# Minibinder swaps against bacterial S-adenosylmethionine synthetase

Target, bacterial S-adenosylmethionine synthetase (possibly a single domain): MSAQDRHVILLVSQWCPTCPHADALWRKLQEEYGFKYEVLDIATPEGRYWVNKLMVRSVPSSVVDGKLAFVGVPEEGEARQVIEQGVQTG

Starting binder: SLKEYFKELKKYVKKFAKENGLSEEVTKVALEMADEGIKMAEKGMMSEEKAKHRGRFITFFVTNAAEMAKEEAAS

Structure prediction before any mutation:
């Protein structure tokens, strides 16, 4: 699976001061790699789904290809690795 | 106090979990989030604003789990 086929979801809330930093990081990488990127507020129906399914403990959190990849603002190098290689299993 | 705020929130979580049949896993995670708030408050690392945000997330977390369980049972 190539980087442009990834799907990144950033989970955010209204009271999240660090969420814009994560958003800026993912938008930078999206322009570089071309993956699908969505920002979902946890209060929306889809956001609630991901919080429950993945037991999300805080915002921001990054979901990549249906898996919880990052909690908090990702480091750029780690985010690039996930986009290039996919979320590592176990 | 902020420590007392989180202690009361833990009581709420336990009661809510019992009344709504939340799984042990969901309940454990919610209690852990409150315990982290207590530890931060004890170290002087918690503000009123941070405590309010954490409390809102914990309440959202358990309420959302209950709503999702109801939706699954209805399908």
């Amino acid at each position: 699976m190539s980087a442009q086929d990834r799907h990144v979801i950033l989970l955010v809330s209204q009271w999240c001061p660090t969420c814009p930093h994560a958003d800026a990081l993912w938008r930078k990488l999206q322009e570089e790699y071309g993956f699908k990127y969505e920002v979902l507020d946890i209060a929306t129906p889809e956001g609630r789904y991901w919080v429950n399914k993945l037991m999300v403990r805080s915002v921001p959190s990054s979901v990549v290809d249906g898996k919880l990849a990052f909690v908090g603002v990702p480091e750029e190098g780690e985010a690039r690795q996930v986009i290039e290689q996919g979320v590592q299993t176990g | 106090s902020l420590k007392e705020y989180f202690k009361e929130l833990k009581k709420y979580v336990k009661k809510f979990a019992k009344e709504n049949g939340l799984s042990e896993e969901v309940t454990k995670v919610a209690l852990e989030m409150a315990d982290e708030g207590i530890k931060m408050a004890e170290k002087g690392m918690m503000s009123e604003e941070k405590a309010k945000h954490r409390g809102r997330f914990i309440t959202f977390f358990v309420t959302n789990a209950a709503e999702m369980a109801k939706e699954e049972a209805a399908s």

All structures and binding outcomes here were predicted by computer, and none was measured.

## M68E

The first candidate carried M68E, and predicted affinity fell. In the binder's third helix, M68 had rested against the target's Y49 and N52; with glutamate there, the binder could not be placed reliably. A negative charge may have been a poor substitute for methionine's flexible, nonpolar surface. The starting design remained the parent sequence.

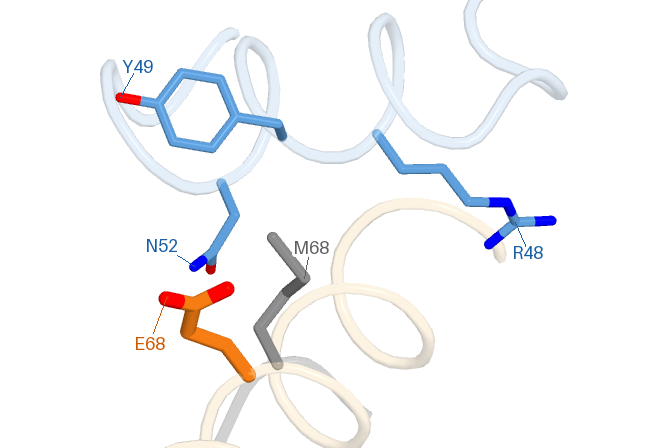
M68E beside target R48, Y49 and N52, with the old side chain in gray, the new one in orange and target residues in blue. Throughout, dashed lines are the polar contacts of just the one model drawn; the text goes by what most predictions agree on, which may be fewer bonds.

## R56D

Predicted affinity rose with R56D. The arginine, in helix 3, had only grazed the target's W15, and the aspartate made no lasting contact. The gains appeared nearby: binder E49 now packed against W15 and hydrogen-bonded to it, while binder H53 added a hydrogen bond to its existing packing there. Removing the long, positive side chain may have let these neighbors settle around the tryptophan. This candidate became the parent sequence.

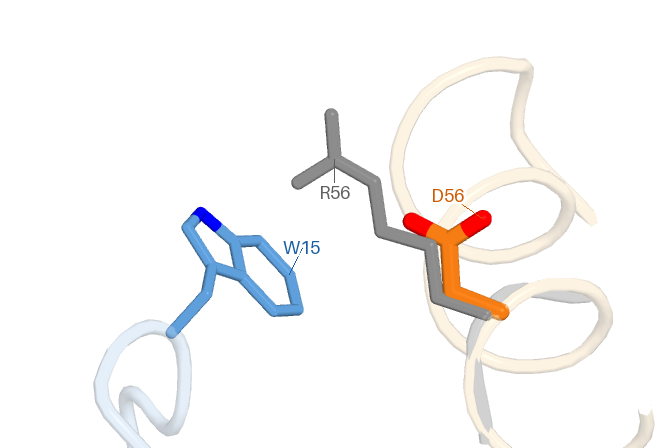
R56D shown with target W15.

## F57L

The swap F57L lowered predicted affinity sharply. Binder F57, in helix 3, had nestled among the target's loop residues I42, V56, R57 and S58, and the leucine candidate had no dependable binding position. Leucine is also hydrophobic, but it probably could not fill the space occupied by the broad, flat ring. The parent sequence kept F57.

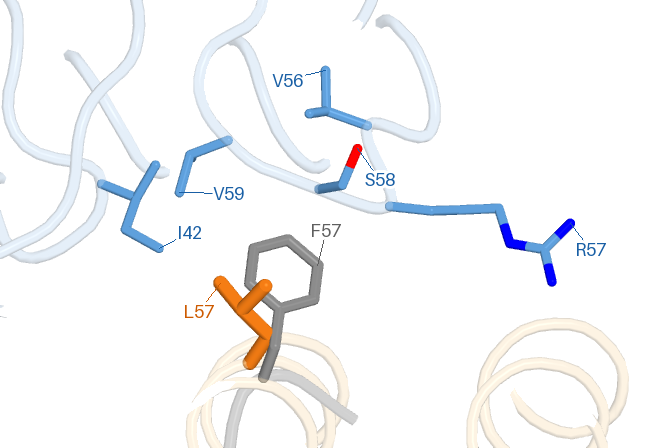
F57L among target I42, V56, R57, S58 and V59.

## E32Q and H53W

When E32Q and H53W were combined, predicted affinity fell steeply. Binder E32, in helix 2, had formed a salt bridge with target R57, and binder H53 had packed and hydrogen-bonded against target W15. The candidate's placement was uncertain. Glutamine lacks the charge for a salt bridge, and tryptophan is much bulkier than histidine, so either swap could have been responsible. Neither was kept.

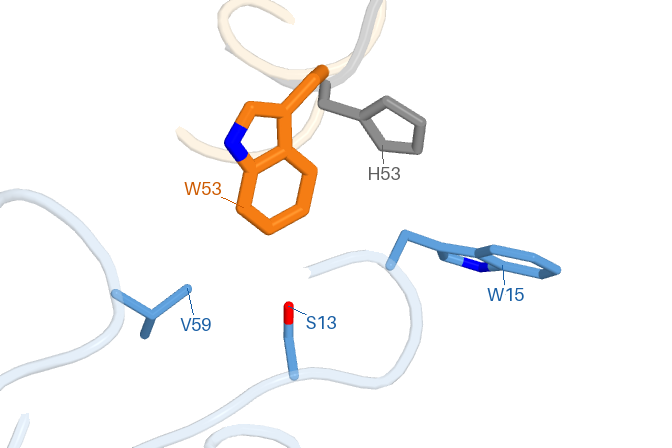
H53W near target S13, W15 and V59.

## V29F and E32D

Pairing V29F with E32D in helix 2 brought a large fall in predicted affinity. Binder V29 had lain against the target's M55 and R57, next to the E32 salt bridge, but no credible bound arrangement emerged after the swaps. Phenylalanine may have crowded the target loop, or aspartate, though still negative, may have been too short to reach the arginine. The parent sequence stood.

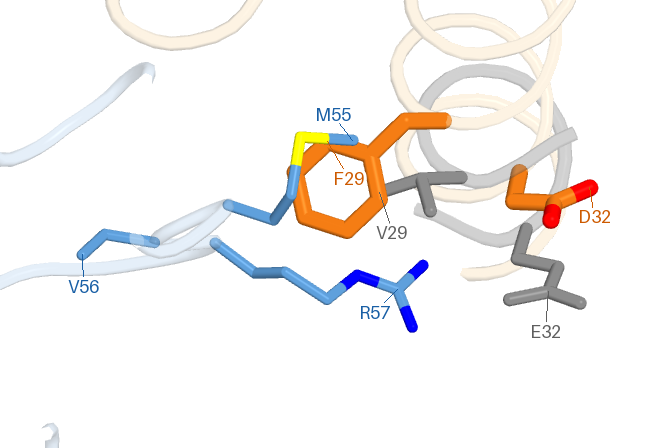
V29F and E32D alongside target M55, V56 and R57.

## E25V and M33R

With E25V and M33R, predicted affinity dropped far below that of the parent sequence. Both positions lay in helix 2, where E25 had leaned on target M55 and M33 on target R57. The new complex could not be modelled with confidence. Valine offers less reach than glutamate, and a new arginine could have repelled the target's own, although the pair left the cause unresolved. Both swaps were discarded.

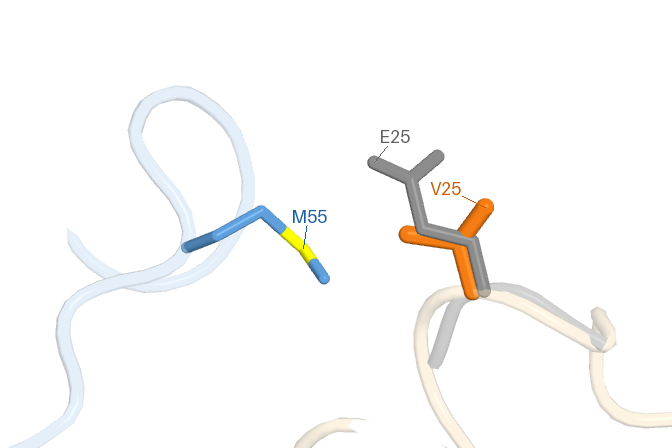
E25V next to target M55, with the candidate overlaid on the earlier design's pose.

## S47T and R54K

The next candidate carried S47T and R54K, and its predicted affinity rose. Neither position 47, in a binder loop, nor position 54, in helix 3, touched the target consistently before or after these conservative swaps. Elsewhere, binder E36 regained a salt bridge with target R57 that had been present in the starting design. The effect was presumably indirect and could not be assigned to one swap. Both entered the parent sequence.

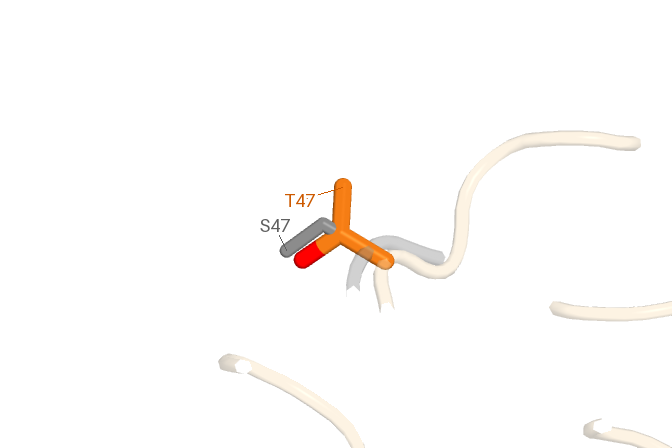
S47T, with no target residue close enough to be drawn.

## T63K and M68Q

Together, T63K and M68Q raised predicted affinity. Position 63, in helix 3, made no sustained contact with the target as either threonine or lysine. Binder Q68 retained methionine's packing against target N52 but not against Y49, so the contacts did not explain the gain.

Glutamine resembles the glutamate tried earlier but is neutral, which hinted that charge, more than polarity, had been the difficulty at 68. Lysine also favors helices more than threonine does, and neither swap could take sole credit. The pair was carried forward in the parent sequence.

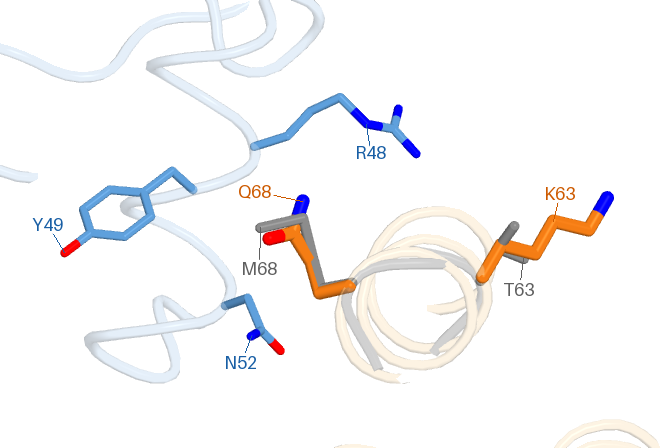
M68Q and T63K with target R48, Y49 and N52.

## F57W and A65L

Predicted affinity fell heavily with F57W and A65L, both in helix 3. Binder F57 had fitted against target I42 and the V56 to S58 stretch, whereas binder A65 had just brushed target N52. With both side chains enlarged, no reliable complex was found. Taken with F57L, this suggested a site sized for phenylalanine, though the leucine at 65 might equally have been in the way. The parent sequence was unchanged.

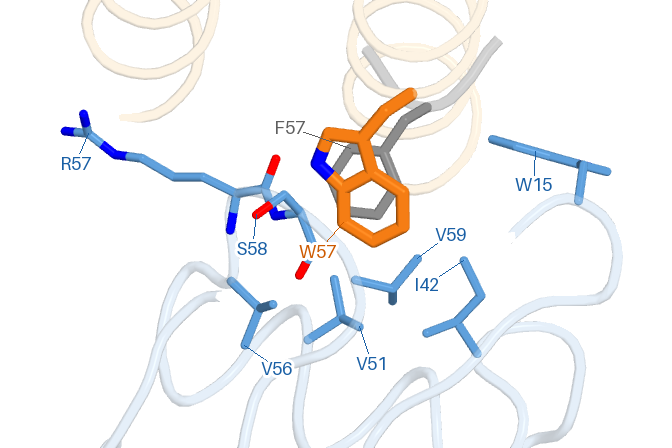
F57W surrounded by target W15, I42, V51, V56, R57, S58 and V59.

## E67V

E67V on its own produced a large drop in predicted affinity. The glutamate, in helix 3, had made only glancing contact with target R48, and valine had no persistent contact. Farther away, binder E49 and H53 both lost their hydrogen bonds to target W15.

So light a local contact did not readily explain the size of the fall. Glutamate may have supplied a longer-range attraction to the arginine, or the branched valine may have disturbed the helix. E67 stayed in the parent sequence.

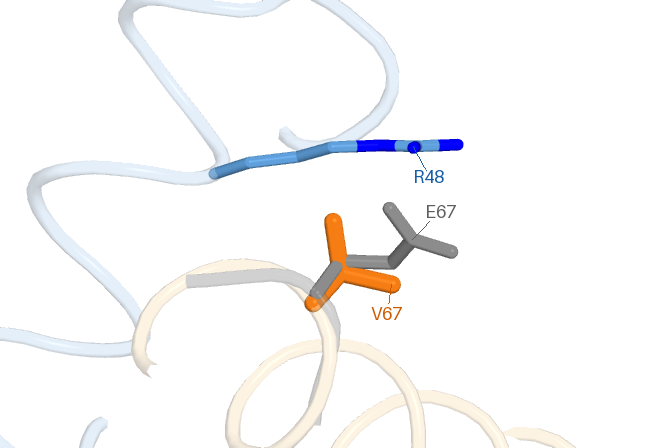
E67V near target R48.

## E49Y and F61Y

A candidate bearing E49Y and F61Y showed a steep fall in predicted affinity. Along helix 3, E49 had packed and hydrogen-bonded against target W15, and F61 had rested on target M55. The modelling no longer settled on a convincing complex. Tyrosine at 49 replaced a carboxylate with a bulky ring, while at 61 it added a hydroxyl beside a nonpolar partner. Either could have hurt, and neither was retained.

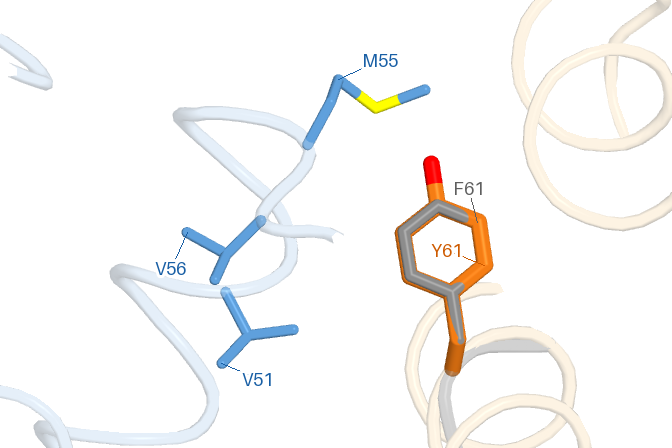
F61Y with target V51, M55 and V56, the candidate superimposed on the earlier design's pose.

## E49V and A65L

Combining E49V with A65L sent predicted affinity sharply down. Binder E49's hold on target W15 and binder A65's faint contact with target N52 gave way to an uncertain placement. A valine side chain cannot accept a hydrogen bond from tryptophan, which offered one explanation. However, A65L had also been present in an earlier large fall, so crowding at 65 was just as plausible. The parent sequence was kept.

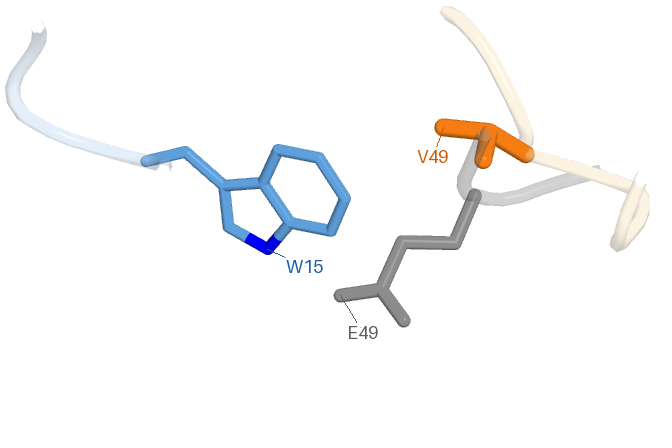
E49V beside target W15, with the candidate placed on the earlier design's pose.

## E32W and E36L

Predicted affinity was much lower after E32W and E36L. These glutamates, a turn apart on helix 2, had each formed a salt bridge with target R57, and the candidate lacked a trustworthy bound position. Hydrophobic side chains cannot balance an arginine's charge, so the loss of its acidic partners was a likely cause. The swaps were not adopted.

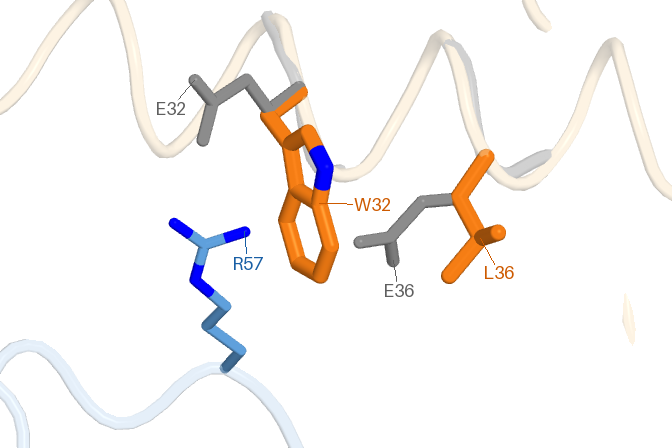
E32W and E36L around target R57, with the candidate overlaid on the earlier design's pose.

## E32K and E49D

The swaps E32K and E49D led to a large fall in predicted affinity. Binder E32 had paired with target R57 and binder E49 with target W15, but afterward the binder could not be docked convincingly. Lysine put a positive charge where it would be expected to repel the arginine, and the shorter aspartate may have fallen short of the tryptophan. The parent sequence retained both glutamates.

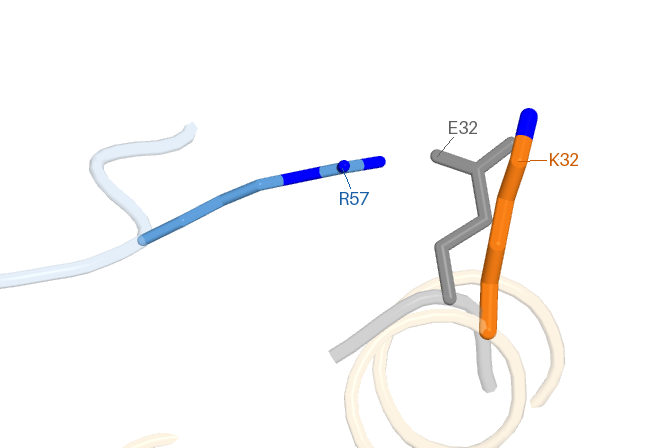
E32K shown with target R57.

## E49S and F61V

For E49S with F61V, predicted affinity fell a long way. Both swaps shrank helix 3 side chains that had touched the target, E49 at W15 and F61 at M55, and the resulting complex was poorly defined. Serine can hydrogen-bond but has little reach, and valine covers much less surface than phenylalanine. Gaps at either site could have accounted for the fall, and the candidate was set aside.

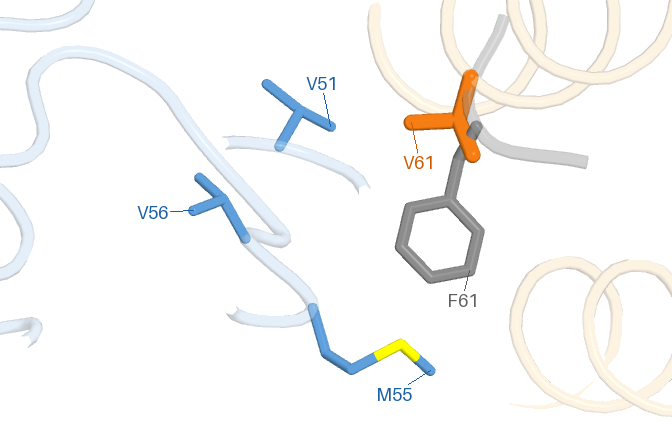
F61V near target V51, M55 and V56.

## E32Y and F61E

Introducing E32Y and F61E cut predicted affinity severely. In the parent sequence, E32 had supplied a salt bridge to target R57 and F61 had packed against target M55; this candidate had no well-supported position on the target. It removed a charge from beside the arginine and put one beside the nonpolar methionine, both plausibly unfavorable. Neither swap went forward.

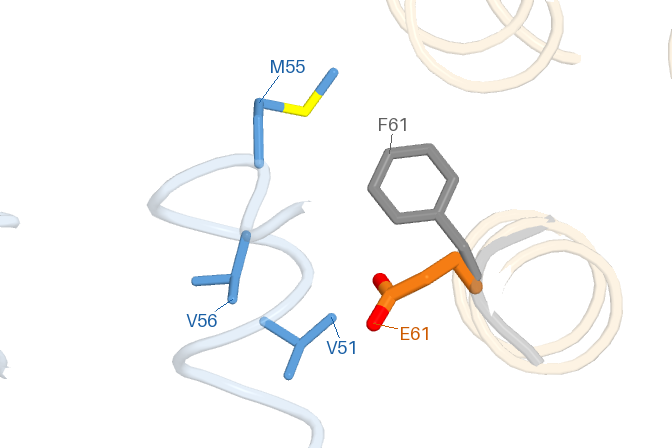
F61E with target V51, M55 and V56, the candidate superimposed on the earlier design's pose.

## E36K and F57L

Predicted affinity dropped steeply with E36K and F57L. Binder E36 had been salt-bridged to target R57, and binder F57 had packed against that arginine and target I42, V56 and S58. No dependable arrangement replaced these contacts. Because F57L alone had already caused a large fall, the candidate said little about the charge reversal at 36. The parent sequence stayed as it was.

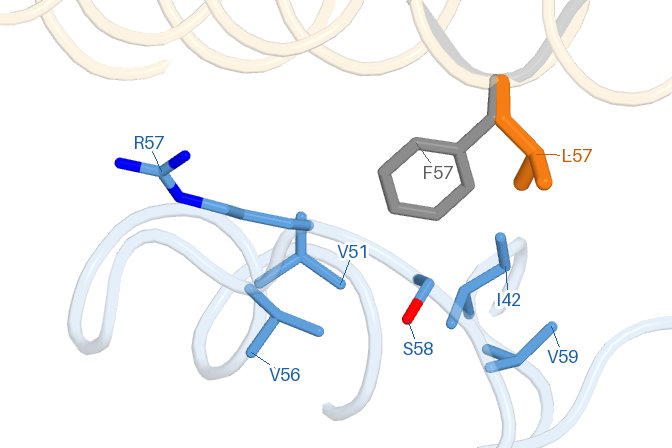
F57L among target I42, V51, V56, R57, S58 and V59, with the candidate placed on the earlier design's pose.

## F60L

The single swap F60L reduced predicted affinity greatly. Binder F60, in helix 3, had spanned the target's loop residue I42 and helical residues R48 and V51. With leucine, the binder's position became uncertain. As at 57, a smaller aliphatic side chain apparently could not stand in for the ring, and F60 was kept.

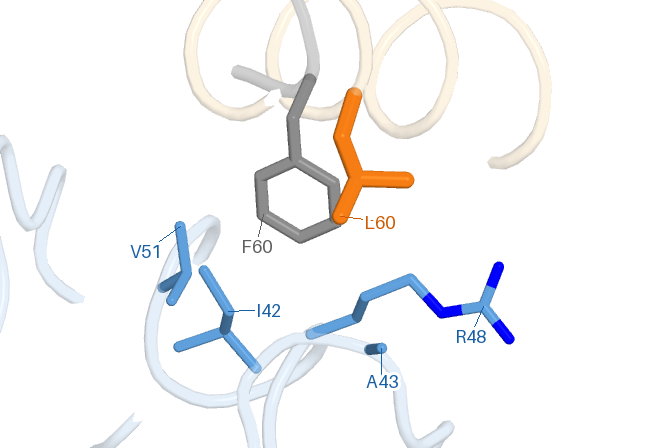
F60L beside target I42, A43, R48 and V51.

## The resulting design and what the target favors

The best design carried S47T, R54K, R56D, T63K and M68Q. Its interface was modelled with confidence, and its predicted affinity was far above that of the starting design.

Final binder: SLKEYFKELKKYVKKFAKENGLSEEVTKVALEMADEGIKMAEKGMMTEEKAKHKGDFITFFVKNAAEQAKEEAAS

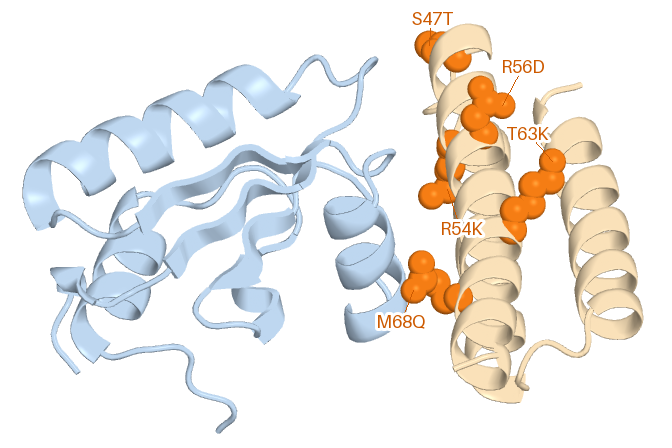
The whole final complex, with the target in pale blue, the binder in pale orange and side chains that differ from the start as orange spheres.

The predictions favored phenylalanine at binder positions 57 and 60, against the target surface around I42, V51 and V56. This was the clearest requirement, since leucine alone at either position caused a large fall. Binder F61, E25, V26 and V29 packed around target M55, and binder N64 hydrogen-bonded to target R48, including its backbone. V26 and N64 were never varied.

Target R57 appeared to want glutamates at binder 32 and 36, with V29 and M33 packed alongside, while target W15 was held by binder E49 and H53. Every candidate that altered these residues or F61 had much lower predicted affinity, although each carried two swaps, leaving individual contributions uncertain.

At the edges, the predictions favored aspartate over arginine at binder 56 and glutamate over valine at 67, and they accommodated glutamine at 68 in the company of K63. They argued against shrinking the phenylalanines, removing the acids facing target R57, placing a negative charge at 68 and, less certainly, adding bulk at 65. The predicted gains came from peripheral swaps that left the central contacts intact.